# Tuning a minibinder against a Clostridium ATP-cone protein

The starting design is an 87-residue minibinder that lays its third helix against a helical face of its target, an ATP-cone domain-containing protein from Clostridium. All structures and outcomes here are computed predictions, with no binding measured.

Target sequence: MEIIKKSGKLEAFDESKLKTSIANSARDTKGVHLTESDLNSIVKDIKNIVKNIRKDNEKTSSYELIGIINDVLKKNKFHEVLKEYIAFNDKK

Starting binder: MKVLTLGVNKRFLEKYPDDLRELLKANGKSDKSIKYIIKGLAASLEIFPIADLSIPLKVSIEEVKRILKKAIEEGVAEIVEVKEVSN

The two are predicted to dock like this:
Amino acid sequence: MEIIKKSGKLEAFDESKLKTSIANSARDTKGVHLTESDLNSIVKDIKNIVKNIRKDNEKTSSYELIGIINDVLKKNKFHEVLKEYIAFNDKK
Amino acid sequence: MKVLTLGVNKRFLEKYPDDLRELLKANGKSDKSIKYIIKGLAASLEIFPIADLSIPLKVSIEEVKRILKKAIEEGVAEIVEVKEVSN
């Protein structure tokens, strides 16, 4: 499954890359520590939602993925991690 | 070559949610997908270029401009960025 970036470039959905991005956002958020277990659970939930919406051969957009990440992080009460994740991804 | 683009205030998503939903549905997006796309746009920066409604969502820029007519008239669109493009 692929992600259509804002630029139109296609990028493969990479579970490891997503996990690292969330971990970096948590590191940059004061007073928040995500355990490895937290990260694995968050990434698993995101992946399950993507699969529920998309077949393996379909493409998702970066905005659809951000919406999914938004819901999963808010469900797990990581609102400040979400803010940092969005700010970092908008810069790059 | 310089490229100018209009910015879209995310208040457009609040004021004209049905126009965007209809556009996305007409372009083959499911209701679940539309929900997440709108959440992603709303979570992003307050102003984003109109190309973000087109390129990553596979919607023609002309369709995007058509639904933004009301947003432009109400001042929720502005010039967001100028980029030079070689050739």
């Amino acid at each position: 499954m692929e992600i259509i970036k804002k630029s139109g470039k296609l990028e493969a959905f990479d579970e490891s890359k997503l996990k690292t991005s969330i971990a970096n956002s948590a590191r940059d958020t004061k007073g928040v520590h995500l355990t490895e277990s937290d990260l694995n659970s968050i990434v698993k939930d995101i992946k399950n939602i993507v699969k529920n919406i998309r077949k393996d051969n379909e493409k998702t957009s970066s905005y659809e993925l951000i919406g999914i990440i938004n819901d999963v992080l808010k469900k797990n009460k990581f609102h400040e991690v979400l803010k940092e994740y969005i700010a970092f991804n908008d810069k790059k | 070559m310089k490229v100018l683009t209009l910015g879209v205030n995310k208040r457009f998503l609040e004021k004209y949610p049905d126009d965007l939903r209809e556009l996305l549905k007409a372009n083959g997006k499911s209701d679940k997908s539309i929900k997440y796309i709108i959440k992603g746009l709303a979570a992003s920066l307050e102003i984003f270029p109109i190309a973000d409604l087109s390129i990553p969502l596979k919607v023609s820029i002309e369709e995007v401009k058509r639904i933004l007519k009301k947003a432009i008239e109400e001042g929720v669109a502005e010039i967001v960025e100028v980029k030079e493009v070689s050739n």

From that helix, binder Tyr36 rests among target Ile49, Ile53 and Ile68, while binder Ser33 and Lys39 make polar contacts nearby. The binder's second strand meets target Lys6 and Tyr63. Every replacement below is made in the binder.

## Tyr36 to Leu, Leu41 to Lys and Asp52 to Pro

Tyr36 touches target Glu64 and Asp71 as well as the isoleucines, while Leu41 and Asp52 both contact target Tyr63. What if they become leucine, lysine and proline, respectively?

Result: Predicted affinity is far lower, and the starting design remains the running best. The candidate cannot be placed reliably on the target. Lost aromatic packing or a strand disrupted by proline could be responsible, but the effects cannot be separated.

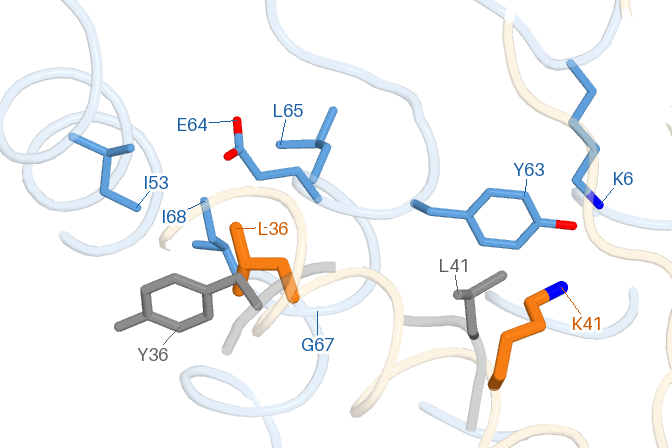
Tyr36 to Leu and Leu41 to Lys overlaid on the earlier pose, with old side chains gray, new ones orange and target residues, including Ile53, Tyr63 and Ile68, blue. Each close-up shows one of several predicted models, with close polar atoms joined by dashes; only those that persist from model to model count as bonds in the text.

## Lys32 to His

Lys32, in the third helix, leans against target Ile53. How does histidine fare there?

Result: The replacement is predicted to be harmless, but it is not kept. Histidine only grazes Ile53, suggesting that the lysine's contact contributes little.

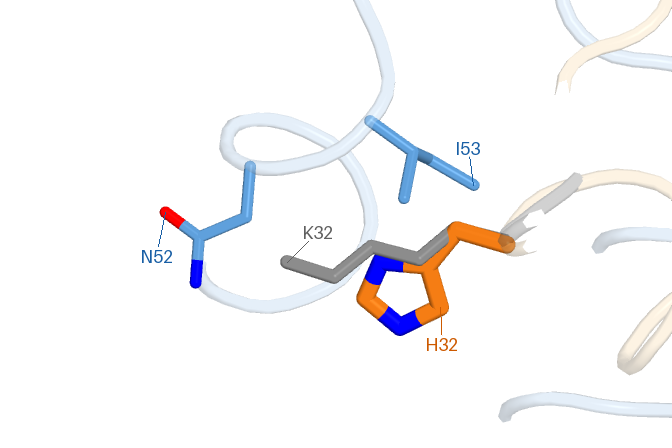
Lys32 to His beside target Asn52 and Ile53.

## Gly40 to Gln

Gly40, in the same helix, lightly touches target Tyr63, Ile66 and Gly67. What does a glutamine side chain do?

Result: The modelled interface deteriorates sharply, leaving no dependable pose, so glycine stays. The helices probably approach too closely here to accommodate glutamine.

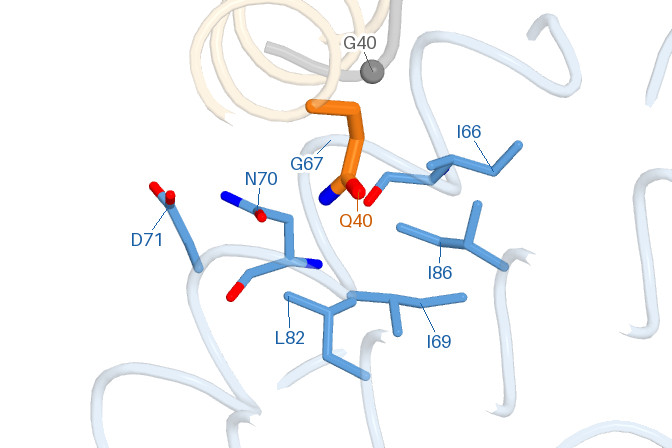
Gly40 to Gln overlaid on the earlier pose, near target Ile66, Gly67 and Asn70.

## Leu41 to Tyr

Neighboring Leu41 sits against target Tyr63. What happens with a tyrosine facing that ring?

Result: Predicted affinity is about the same, and leucine stays. Tyr41 keeps the contact, while a shifted pose brings binder Met1 onto the target and draws binder Asp52 off Tyr63. These changes may cancel out.

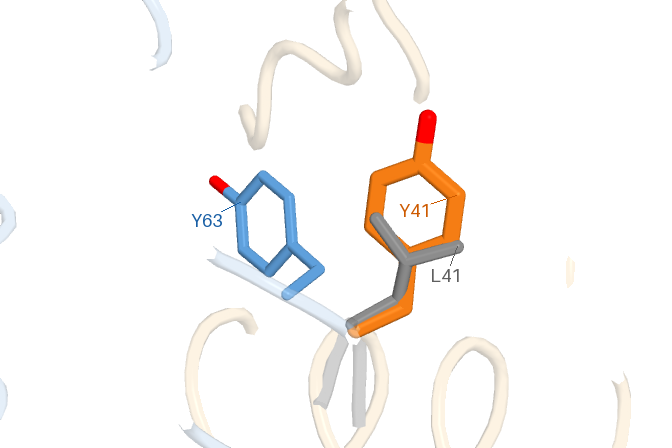
Leu41 to Tyr beside target Tyr63.

## Ser44 to Glu

Further along the helix, Ser44 scarcely reaches target Tyr63, Ile86 and Asp90. How does the longer, negatively charged glutamate compare?

Result: It is predicted to strengthen binding, and this candidate becomes the running best. Glu44 lies against Tyr63 and forms a salt bridge with target Lys6, apparently outweighing repulsion from Asp90. The pose also shifts, bringing binder Met1 against target Ile4, Leu10 and Lys59.

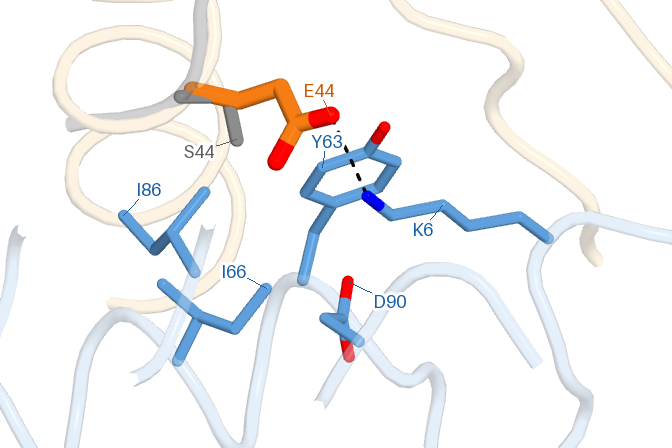
Ser44 to Glu among target Lys6, Tyr63 and Asp90.

## Glu44 to Asn

Glu44 now engages target Lys6 and Tyr63 but lies near the like-charged Asp90. What about shorter, neutral asparagine?

Result: This candidate is expected to be a much weaker binder, so glutamate stays. Asn44 hardly reaches any of the three, and binder Met1 loses its new contacts as the pose moves. Reach seems to matter here.

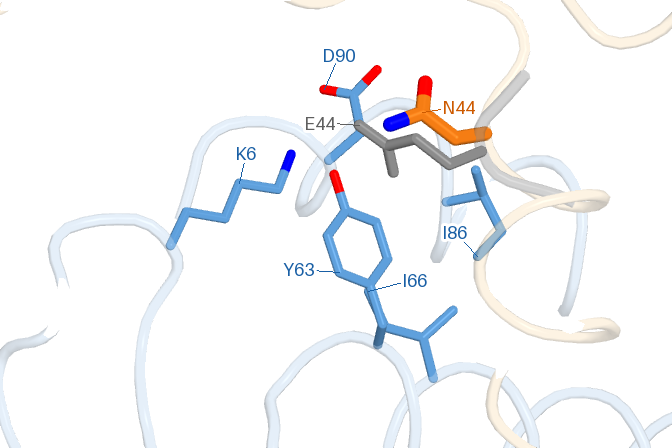
Glu44 to Asn among target Lys6, Tyr63 and Asp90.

## Leu53 to Lys

Binder Leu53, on the second strand, also presses on target Tyr63. What does lysine change?

Result: The replacement is predicted to be harmful and is dropped. Lys53 still meets Tyr63, but contacts elsewhere disappear, including that of binder Tyr36 with target Gly67. A charge may fit poorly where leucine provides nonpolar packing.

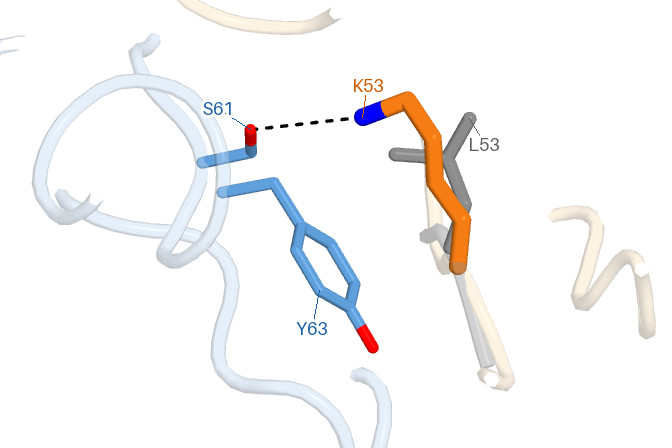
Leu53 to Lys near target Ser61 and Tyr63.

## Lys29 to Phe

In the running best, loop residue Lys29 hydrogen-bonds to the backbone of target Lys59. What follows if it becomes phenylalanine?

Result: The modelled interface improves, and Phe29 joins Glu44 in the running best. The ring settles on target Thr60, probably gaining more from covering that surface than a flexible lysine gains from its hydrogen bond.

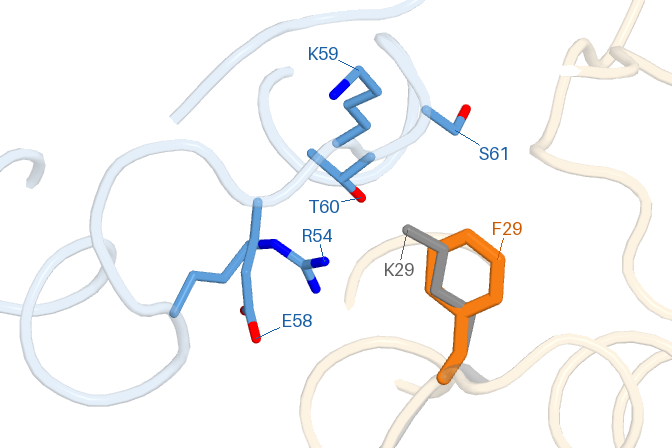
Lys29 to Phe near target Arg54, Lys59 and Thr60.

## Lys32 to Ile

Lys32 still lies against target Ile53. Does a branched, nonpolar isoleucine make a difference?

Result: Predicted affinity is essentially unchanged, and the running best stands. Ile32 makes the same contact, perhaps simply standing in for lysine's hydrocarbon stem.

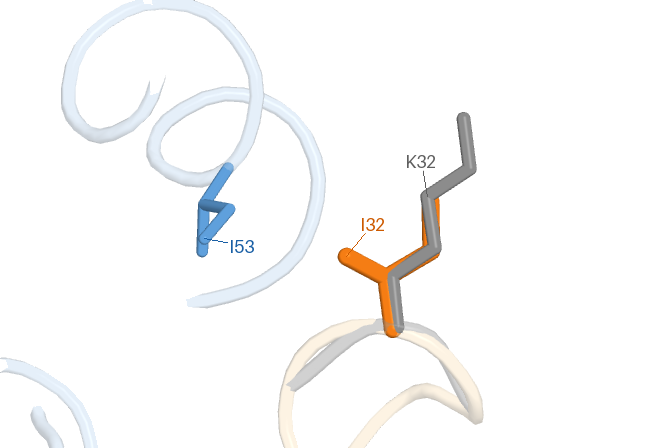
Lys32 to Ile beside target Ile53.

## Val8 to Ile

Val8, on the first strand, has no lasting contact with the target. What does isoleucine's extra carbon do?

Result: The change is predicted to be harmless and is not carried forward. Ile8 also stays off the interface, which likely explains the outcome, although binder Leu53 loses contact with target Tyr63.

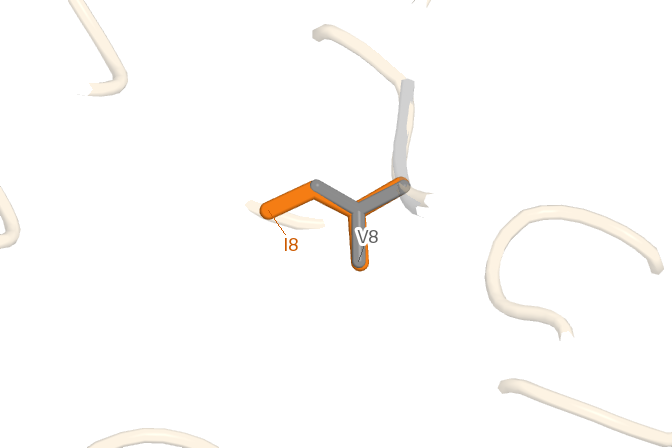
Val8 to Ile, with no target residue close enough to show.

## Ser33 to Tyr, Ser54 to Tyr and Pro56 to Asp

Ser33 hydrogen-bonds to target Arg54 and Glu64. On the second strand, Ser54 bonds to the backbone of target Lys6, and Pro56 touches target Ile4. How do two tyrosines and an aspartate fare?

Result: Together they are predicted to weaken binding greatly, and none is kept. Tyr33 retains both hydrogen bonds, while Tyr54 and Asp56 pair with the backbone of target Ser62 and Thr60. However, binder Tyr36 loses target Glu64, and binder Leu53 loses target Tyr63. With so much gained as well, the contacts do not readily explain the drop.

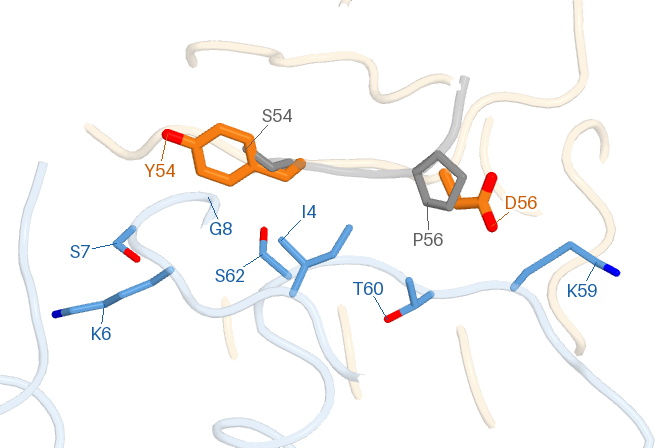
Ser54 to Tyr and Pro56 to Asp near target Ile4, Thr60 and Ser62.

## Ser33 to Pro, Lys39 to Met and Ile47 to Met

Along the third helix, Ser33 bonds to target Arg54 and Glu64, Lys39 forms a salt bridge with target Asp71, and Ile47 meets target Lys83 and Ile86. What if they become proline and two methionines?

Result: The modelled interface is about as good as before, and the running best stands. Pro33 and Met39 touch Glu64 and Asp71 without the polar bonds, and Met47 additionally reaches target Ala87. Those bonds may be dispensable, or new packing may compensate.

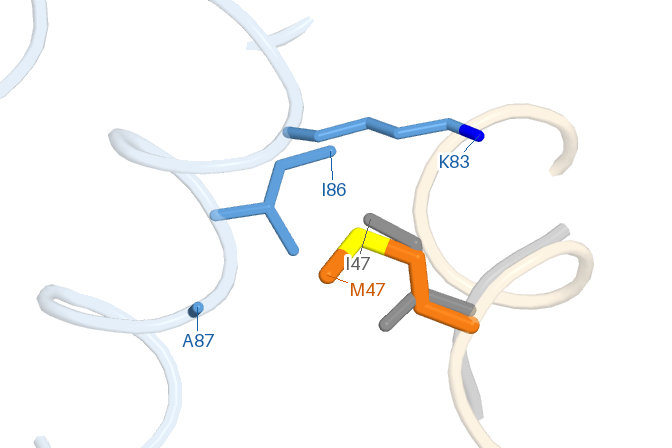
Ile47 to Met beside target Lys83, Ile86 and Ala87.

## Leu41 to Phe, Asp52 to Gly and Glu81 to Met

Leu41 contacts target Tyr63, Asp52 now forms a salt bridge with target Lys92, and Glu81 sits off the interface on the third strand. What do phenylalanine, glycine and methionine bring?

Result: Predicted affinity is lower, so the candidate is set aside. Phe41 still meets Tyr63, and the Gly52 backbone hydrogen-bonds to it. The lost salt bridge or a floppier strand could be the cost, though no single replacement can be blamed.

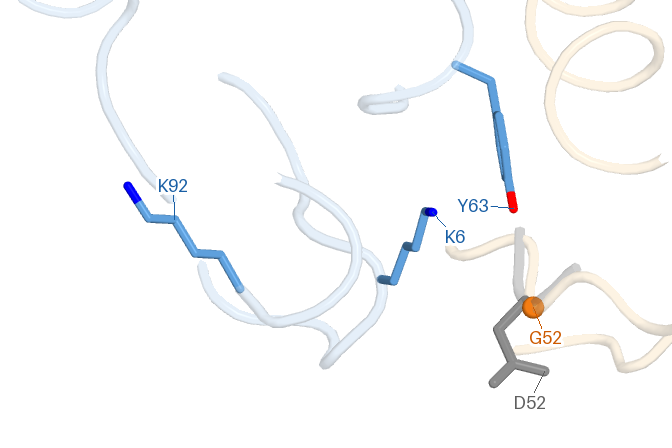
Asp52 to Gly near target Lys6, Tyr63 and Lys92.

## Glu44 to Phe

Glu44 pairs with target Lys6 and rests on target Tyr63. How does a large, uncharged ring compare?

Result: The swap is predicted to be harmless, though glutamate is retained. Phe44 gives up the salt bridge but covers target Tyr63, Ile86 and Asp90. Alongside serine and asparagine, this suggests that reaching the surface matters more than carrying a charge.

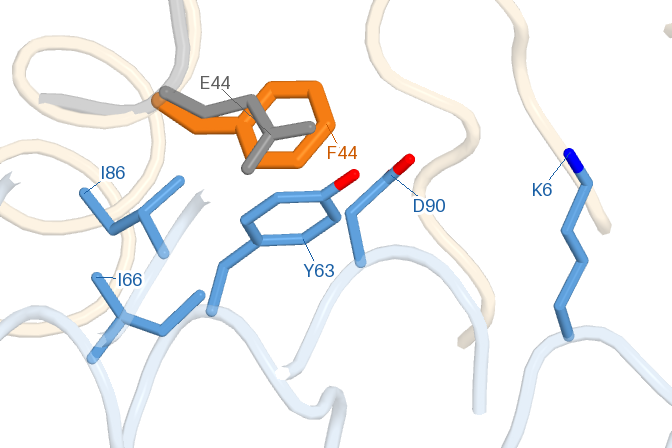
Glu44 to Phe among target Tyr63, Ile86 and Asp90.

## Lys39 to Asn

Lys39 holds its salt bridge with target Asp71. What happens with asparagine instead?

Result: Predicted affinity hardly moves, and lysine stays. Asn39 only brushes target Gly67, Asn70 and Asp71, so the bridge appears to add little, as is common for charge pairs exposed to water.

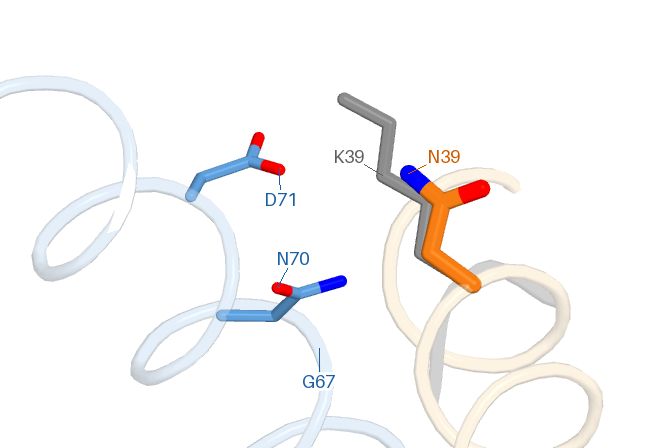
Lys39 to Asn near target Gly67, Asn70 and Asp71.

## Gly7 to Ala, Ser30 to Pro and Lys32 to Ile

Gly7, on the first strand, makes no consistent target contact. Loop residue Ser30 skims target Ile53, and Lys32 rests on it. What do alanine, proline and isoleucine do together?

Result: The combination is predicted to be helpful and becomes the running best. Ala7 stays off the target, Pro30 grazes target Arg54, and Ile32 keeps the Ile53 contact, so contacts explain little. Since Ile32 alone makes no clear difference, alanine or proline may help by stiffening the binder, possibly in concert with it.

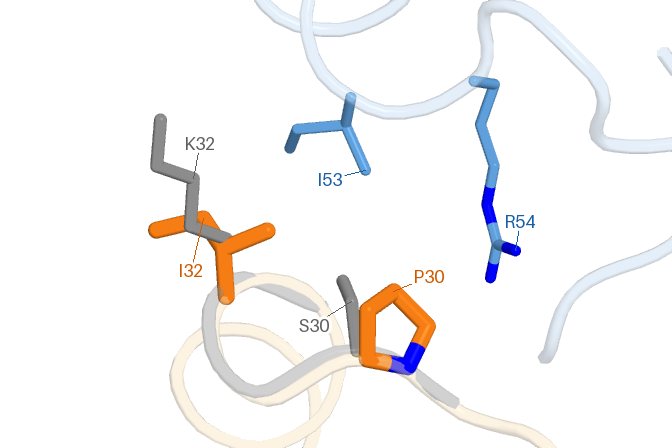
Lys32 to Ile and Ser30 to Pro near target Ile53 and Arg54.

## What this target wants from a binder

The best design overall carries Gly7 to Ala, Lys29 to Phe, Ser30 to Pro, Lys32 to Ile and Ser44 to Glu. Its interface is confidently modelled, and it is expected to be a much stronger binder than the start.

Final binder: MKVLTLAVNKRFLEKYPDDLRELLKANGFPDISIKYIIKGLAAELEIFPIADLSIPLKVSIEEVKRILKKAIEEGVAEIVEVKEVSN

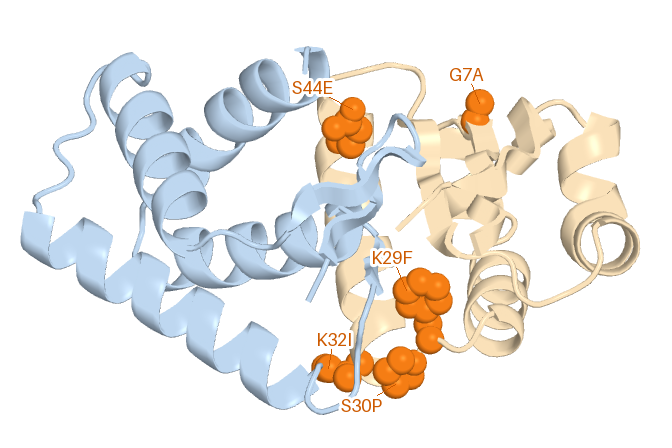
The final complex, with the target pale blue, the binder pale orange and side chains that differ from the start as orange spheres.

The predictions favor a closely fitted helix, with aromatic Tyr36 on the target's isoleucine patch and tiny Gly40 opposite target Gly67. Nonpolar binder residues Ile37 and Leu41 flank target Tyr63, while binder Ile47 and Phe48 cover target Ile86. The clearest single gains come from phenylalanine at binder position 29, against target Thr60, and from a side chain at 44 long enough to lie on Tyr63, whether glutamate or phenylalanine. Binder positions 32 and 39 are forgiving, and 41 also accepts tyrosine.

The predictions argue against glutamine's bulk at binder position 40, a short polar residue at 44 and lysine at 53. Combinations that alter the second strand also fare poorly, even when they add contacts, although the accompanying replacements may share the responsibility.